# Side-chain replacements in a minibinder against an Arcanobacterium DUF2087 protein

## The starting interface

The starting design was a 72-residue helical minibinder that laid its first and third helices against a DUF2087 domain-containing protein from Arcanobacterium.

Target sequence: MGSTHIRQEKRNGDFTVNSALGKDQTQAIKRVRIITSSIANPNFRAKLARLLMSHENFTSFSNDNLPFDWAHNGIIDTTCLRNTIAELENVLSEDLIAHVKRIDTLPQDEDQILVLSRKLVTTVFTRIHPRTKLSESELNCALAMFVRDVARVRRACVDAGILQRSRDGSTYQLNTEK

Starting design: MSEERIYEALMRIFQEIMFYLIEKLDEISDEEYERALKIFDIIEKIAGGDSDQIRDSKKALKKAWKERKRRQ

Computed backbone of the complex, before any changes:
Amino acid sequence: MGSTHIRQEKRNGDFTVNSALGKDQTQAIKRVRIITSSIANPNFRAKLARLLMSHENFTSFSNDNLPFDWAHNGIIDTTCLRNTIAELENVLSEDLIAHVKRIDTLPQDEDQILVLSRKLVTTVFTRIHPRTKLSESELNCALAMFVRDVARVRRACVDAGILQRSRDGSTYQLNTEK
Amino acid sequence: MSEERIYEALMRIFQEIMFYLIEKLDEISDEEYERALKIFDIIEKIAGGDSDQIRDSKKALKKAWKERKRRQ
């Protein structure tokens, strides 16, 4: 739901989610969407309320017509719901680039620097679509929102082959041949 | 809500405007650019003047804008 403009494709936001997230994260988002739409529907809302009021020893309740994969025979699978929460929190924490506070000090571990740098650069090029090339100033503009040491991130990505710098040095783009 | 949540919302607005400006840099008007700078100035004042983040990004944006004008 972080889409900025909005109409772009409300009809097909799911394909973007599938391409960017793992299977468990996709299932967690789907589960929350179903819960939310069930609350919005009066008939399913009443059925959801009955399910939520059931106790763990209430085994005669049937939910055959309910789209909730986290409830069976009136028993709520709290492990499934806990895992759903954990996956949503992982998605939120993996969206470090949408964090408002800049990273002032990069990790000391070179592998961690590269992981962070790849994520930052990949996100920038995703957000500027359909552009595929940025000048150094444009790339710096985007990266400076997230890290103090812009040059280190840029260099790490070029050295690792994530970014390709043009022959005349004027533009950067994602290296799609990897 | 806290001041942290207000700051977070303002910084997300800053990020969204900046990505829009970068995406559309060759298409936006002088008026749109100047309006974005005014918005960034307001956000910077509300943030208390401690935001090297906004300042550094604005500096890079101004350089990119000057380079765009040279090309056009």

On binder helix 1, F14, Q15, M18, F19 and I22 covered a largely nonpolar target patch comprising V124, I128, C141, A142, M145 and F146. Helix 3 ran alongside, reaching from target R102 to S137. All structures, and every effect of a replacement on binding, were computed rather than measured. Each mutant was built from and compared with the working design, the best sequence up to that point.

## The nonpolar patch and its rim

In Q15N/F19L/E23A, the original Q15 had touched target M145 and F146, F19 had touched those residues plus V124 and R127, and E23 had rested on target I128, H129 and P130. Relative to the starting design, the replacements were predicted to disfavor complex formation. In a shifted pose, neither N15 nor L19 reached F146, L19 exchanged V124 for target I97, and A23 retained only I128. The smaller side chains probably covered the patch less completely.

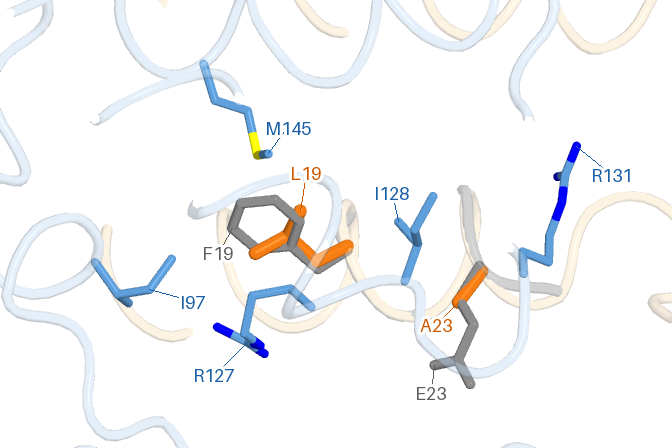
F19L and E23A near target R127, I128 and M145, with the earlier binder overlaid on the new pose, old side chains gray, new ones orange and target residues blue. Only one of the repeated predictions is pictured each time, with dashes for its possible hydrogen bonds; some don't hold up in repeat predictions, and the text doesn't count them.

E23D/Q53A/E67L replaced E23 along with Q53, which hydrogen-bonded to the target backbone at V100 and M145, and E67, which hydrogen-bonded to target S137. The set shifted modelled binding very unfavorably. Those hydrogen bonds disappeared, D23 only grazed the target, and the repositioned helix 1 lost packing on target V100 and I128. Losses on both helices may have added up.

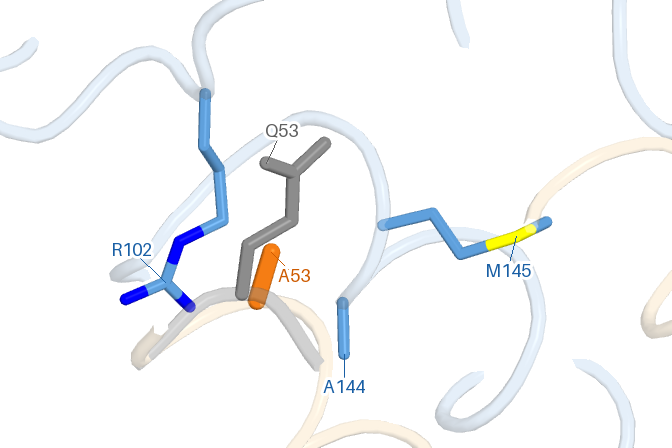
Q53A beside target R102, A144 and M145, with the earlier binder overlaid.

E16D/M18S/D52K altered two salt-bridging residues, E16 (to target R127) and D52 (to target R148), as well as M18, which lay on target C141 and M145. It weakened the predicted association. D16 kept its bridge, but K52 formed none and S18 no longer reached C141. Lost nonpolar packing at position 18 was a plausible contributor.

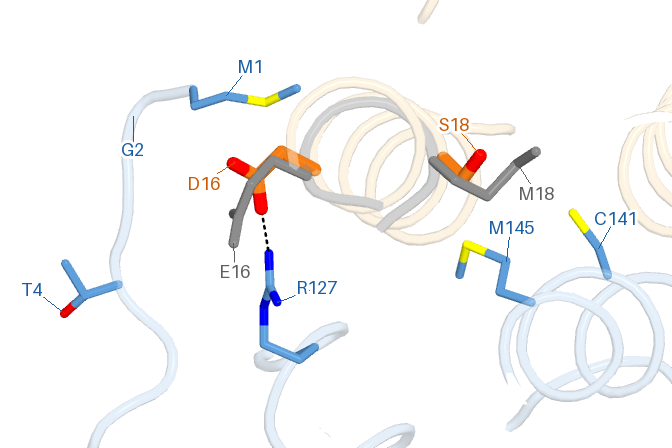
E16D and M18S with target R127, C141 and M145.

R12M replaced an arginine that only brushed target A98 and V100. In this mutant, the computed interaction was about as strong as in the working design. M12 settled on V100 while binder Y7 lost its contact there, possibly an even exchange. The starting sequence remained the working design.

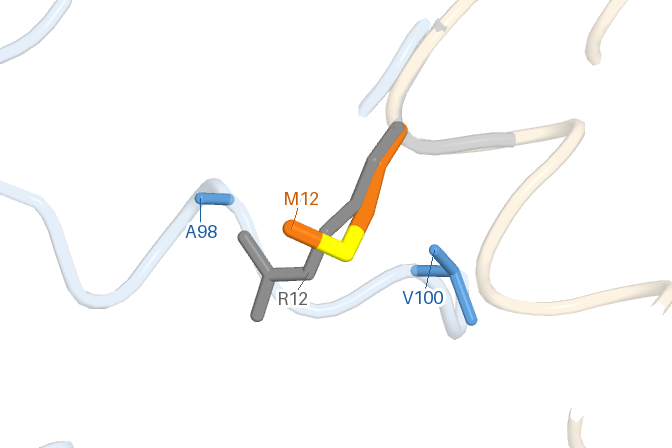
R12M near target A98 and V100.

E23K reversed the charge of the residue resting on target I128, H129 and P130. With it in place, predicted binding was stronger, and it was carried forward. The pose shifted, and K23 stayed against I128 while hydrogen-bonding to the H129 backbone. Unlike glutamate, lysine can donate a hydrogen bond to an exposed loop carbonyl, which may explain the gain.

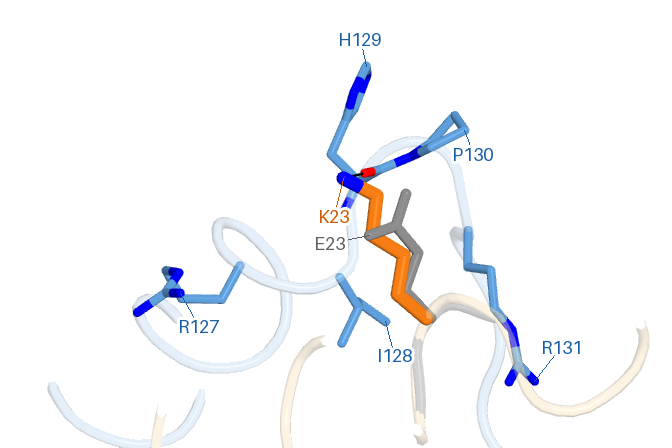
E23K beside target I128, H129 and P130, with the earlier binder overlaid.

F19W/I22L/D52P changed the central F19, the salt-bridging D52, and I22, which had contacted target I128, C141 and A142. The combination was predicted to favor complex formation, and all three replacements entered the working design. In an adjusted pose, W19 added I128 and A142 to the phenylalanine's contacts. L22 lay against target E138, C141 and A142, keeping the hydrogen bond from its own backbone to target R131. Better packing may have outweighed the salt bridge lost with P52, although no replacement was tested alone.

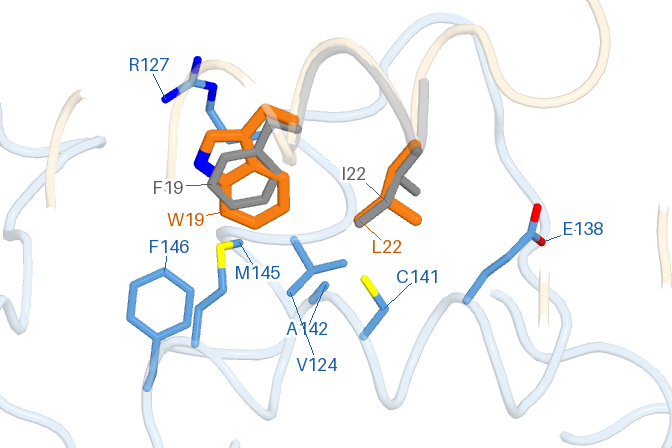
F19W and I22L among target V124, C141, A142 and F146, with the earlier binder overlaid.

## Helix 1, from its N-terminal end to position 22

R5S/Y7I/R12L involved peripheral residues: R5 had no lasting contact, while Y7 and R12 skimmed target V100 and A98, respectively. Placed in the working design, the set left computed binding about where it was and was not retained. L12 met V100 and I7 made no persistent contact, suggesting that packing at this edge added little.

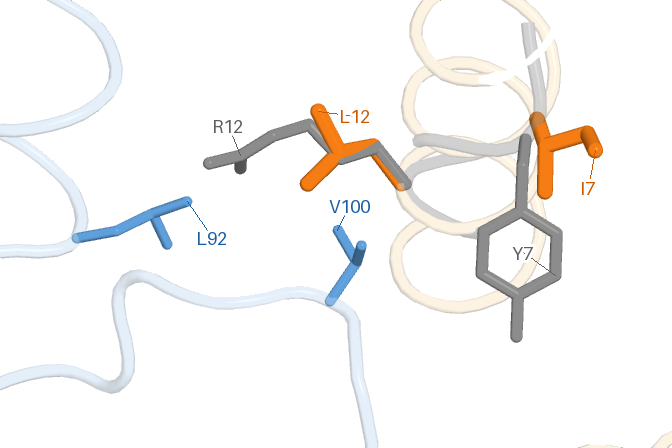
R12L and Y7I with target L92 and V100, the earlier binder overlaid.

L22W enlarged the leucine seated against target E138, C141 and A142. It greatly weakened the predicted association. The mutant could not be placed reliably on the target, so its contacts were unknown. The indole was probably too bulky for a site that had accommodated isoleucine and leucine.

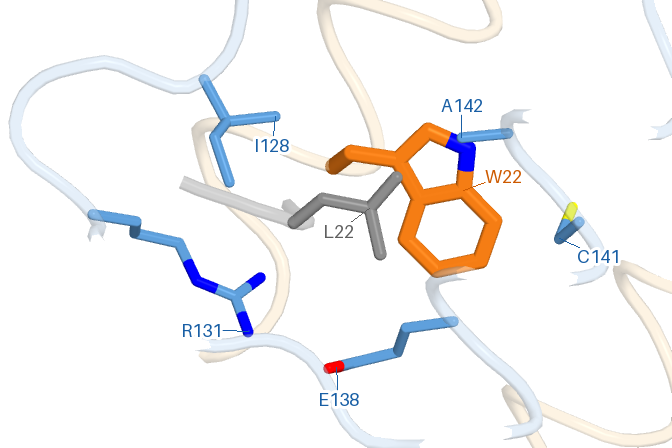
L22W with target I128, R131, E138, C141 and A142.

R12Q/Q15E/L22R changed the same leucine, the marginal R12 near target A98, and Q15 on target M145 and F146. The modelled interaction was far weaker than in the working design, and no dependable pose emerged. Two charged groups facing nonpolar surface would likely be costly to desolvate, and arginine may also have been too long for position 22.

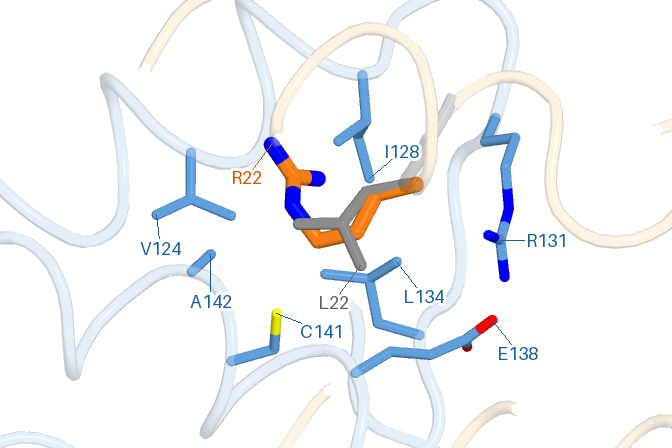
L22R superposed on the earlier pose, near target I128, R131 and E138.

R5K exchanged one basic residue for another at a position without stable target contact. With it in place, predicted binding was about the same. K5 likewise found no partner, as expected of a side chain outside the interface.

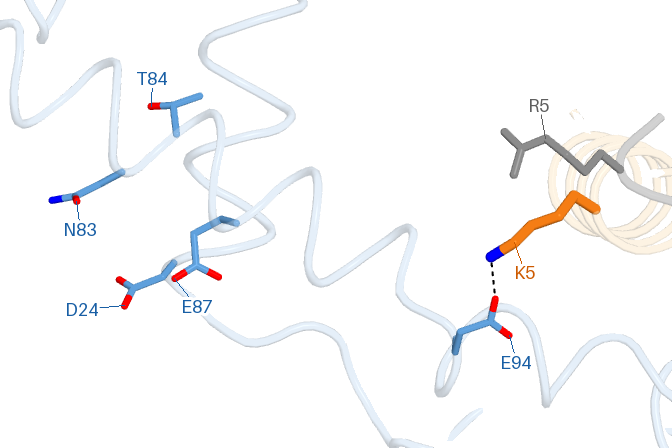
R5K shown with target E87 and E94.

R5E reversed the charge of that same unengaged arginine. It appeared to leave computed complex formation essentially unaffected. Although the pose moved, E5 stayed clear of the target, suggesting that charge mattered little here. The working design kept R5.

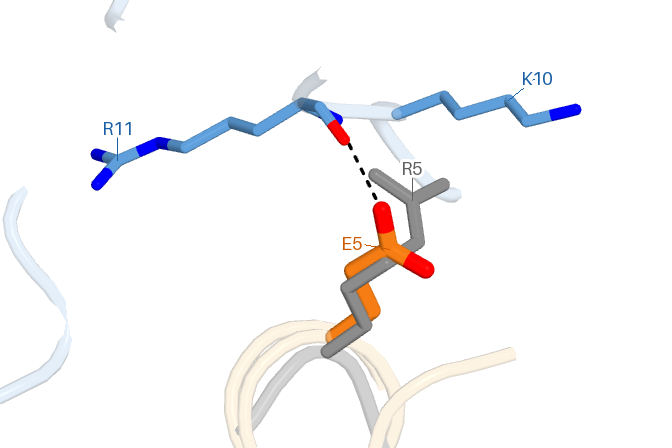
R5E shown with target K10 and R11, the earlier binder overlaid.

## Helix 3 and the adjoining face of helix 1

In Q15I/L25F/Q53P, the outgoing Q15 had lain on target M145 and F146, and L25 on target E138. Q53 had touched target K101 and R102 and hydrogen-bonded to the V100 and M145 backbone. The set shifted predicted binding favorably and was adopted whole. I15 and F25 kept their predecessors' partners, and P53 rested on R102 and M145 without the hydrogen bonds. Binder W19 lost target I128, while binder D26 and R55 approached like charges on target E138 and R102. These contacts did not readily explain the gain, though less polar side chains around M145 may have helped.

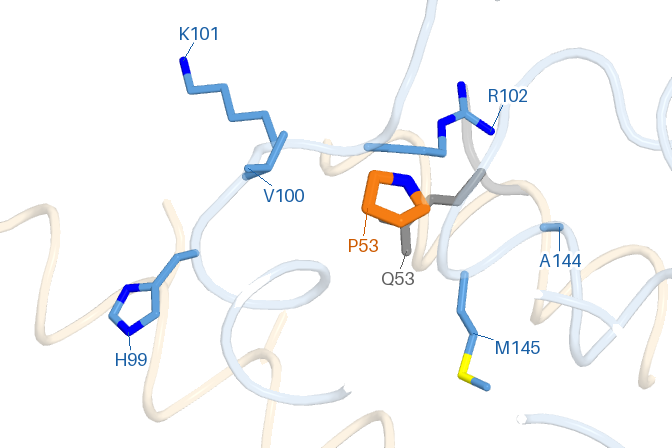
Q53P near target V100, R102 and M145.

E8V/E16R/S57R replaced E8, by then without a steady partner, E16, which bridged to target R127 near E94, and S57, which hydrogen-bonded to the target backbone at C141 and M145. It sharply weakened the modelled association, and the binder's placement became uncertain. R16 may have been repelled by R127, and R57 probably did not fit where serine had approached the backbone so closely.

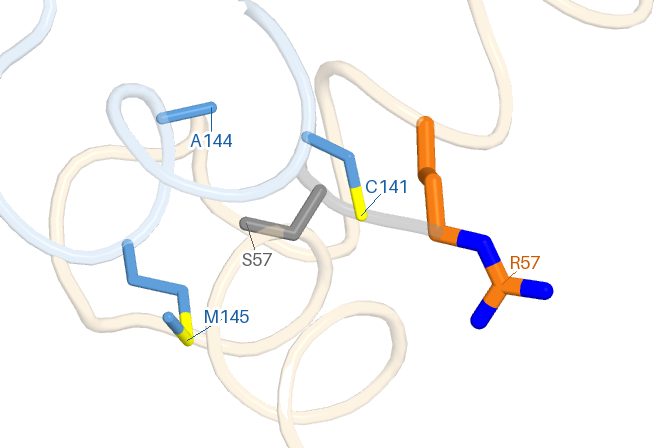
S57R superposed on the earlier pose, beside target C141, A144 and M145.

E8R/P53D/S57Q also changed the free E8 and the backbone-bound S57, together with P53 on target R102 and M145. The predicted interaction was much weaker than in the working design. R8 reached target V100, D53 formed a salt bridge with R102, and Q57 preserved the backbone hydrogen bonds. However, the pose shifted, and binder F14, I15 and M18 lost target M145, F146 and C141, respectively. A longer residue at position 57 may have levered helix 1 away from the patch.

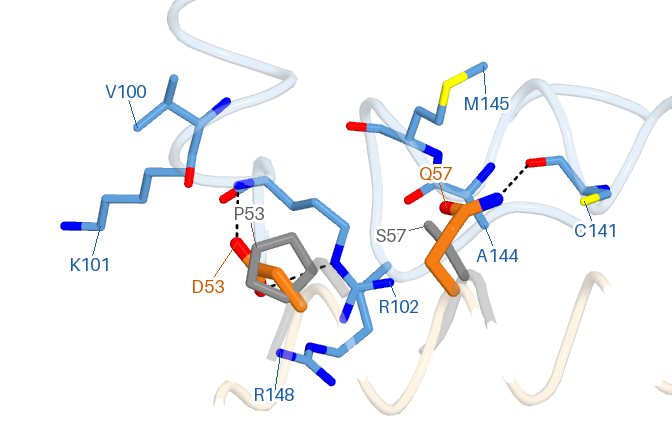
S57Q and P53D with target R102, C141 and M145, the earlier binder overlaid.

E8A/W19F/I42R altered two unengaged residues, E8 and the helix 2 residue I42, and also W19, which covered target V124, R127, A142, M145 and F146. With these in place, computed binding was about the same, and the working design was unchanged. In a shifted pose, F19 kept all those partners except A142, A8 grazed target A98 and H99, and R42 made no lasting contact. Either aromatic residue therefore seemed adequate at position 19.

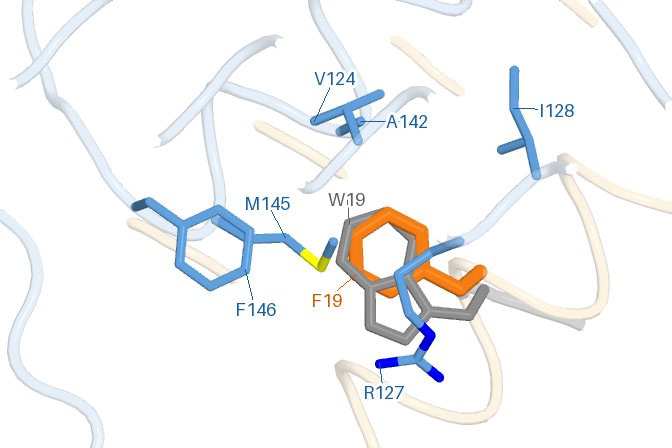
W19F among target V124, R127, M145 and F146, with the earlier binder overlaid.

M18S/K23R/A64M replaced M18 on target C141 and M145, K23 at target I128 and H129, and A64 on target S137. It was predicted to disfavor complex formation strongly. R23 hydrogen-bonded to the backbone of target R127, close to that residue's positive charge. M64 spread onto target E138 and C141, while binder S18 and L22 lost C141, W19 lost target A142 and F25 lost E138 in the altered pose. Repulsion, crowding and thinner packing could each have contributed.

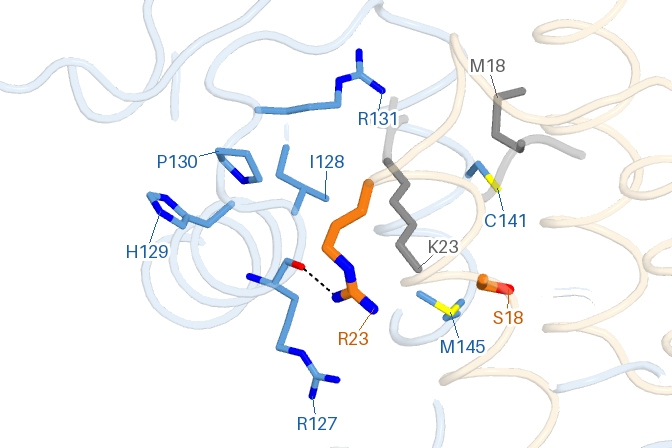
K23R and M18S with target R127, H129, C141 and M145.

A60I enlarged an alanine lying on target N140 and C141. It left predicted binding about where it was and was not kept. The pose shifted, and I60 additionally reached target S137, but binder L22 lost C141, so the gain and loss may have cancelled.

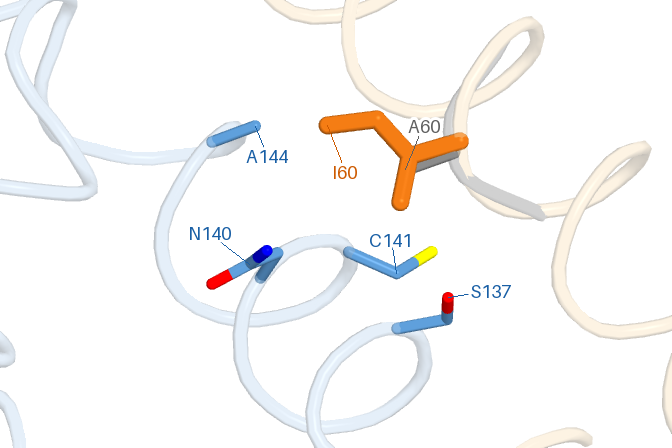
A60I beside target S137, N140 and C141, with the earlier binder overlaid.

## The interface as a whole

The best design carried Q15I/F19W/I22L/E23K/L25F/D52P/Q53P. Its predicted binding was far better than that of the starting design, and its interface was modelled with confidence.

Final design: MSEERIYEALMRIFIEIMWYLLKKFDEISDEEYERALKIFDIIEKIAGGDSPPIRDSKKALKKAWKERKRRQ

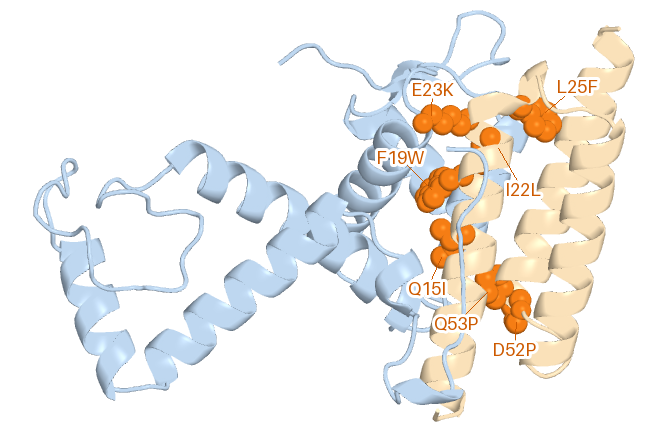
The whole final complex, with the target pale blue, the binder pale orange and side chains that differ from the start as orange spheres.

The predictions favored a binder that covered target V124, C141, A142, M145 and F146 with a continuous nonpolar face. On helix 1, this meant an aromatic residue at position 19 and a medium-sized aliphatic one at 22, supported by nonpolar side chains at 14, 15 and 18. Lysine at 23, reaching the target H129 backbone, was the only replacement that improved predicted binding on its own. On helix 3, the favored arrangement kept a small hydrogen-bonding serine at 57 and accepted prolines at 52 and 53. Around the rim, binder E16 and D56 paired with target R127 and R102, and binder E67 with target S137.

The predictions disfavored tryptophan at binder position 22. They also disfavored mutants with charges at 15 and 22, serine at 18, leucine at 19, alanine, aspartate or arginine at 23, or a long side chain at 57, although these all came with other replacements. Changes at 5, 12 and 60 made little difference, and new peripheral contacts brought no predicted benefit when packing on the central patch was lost.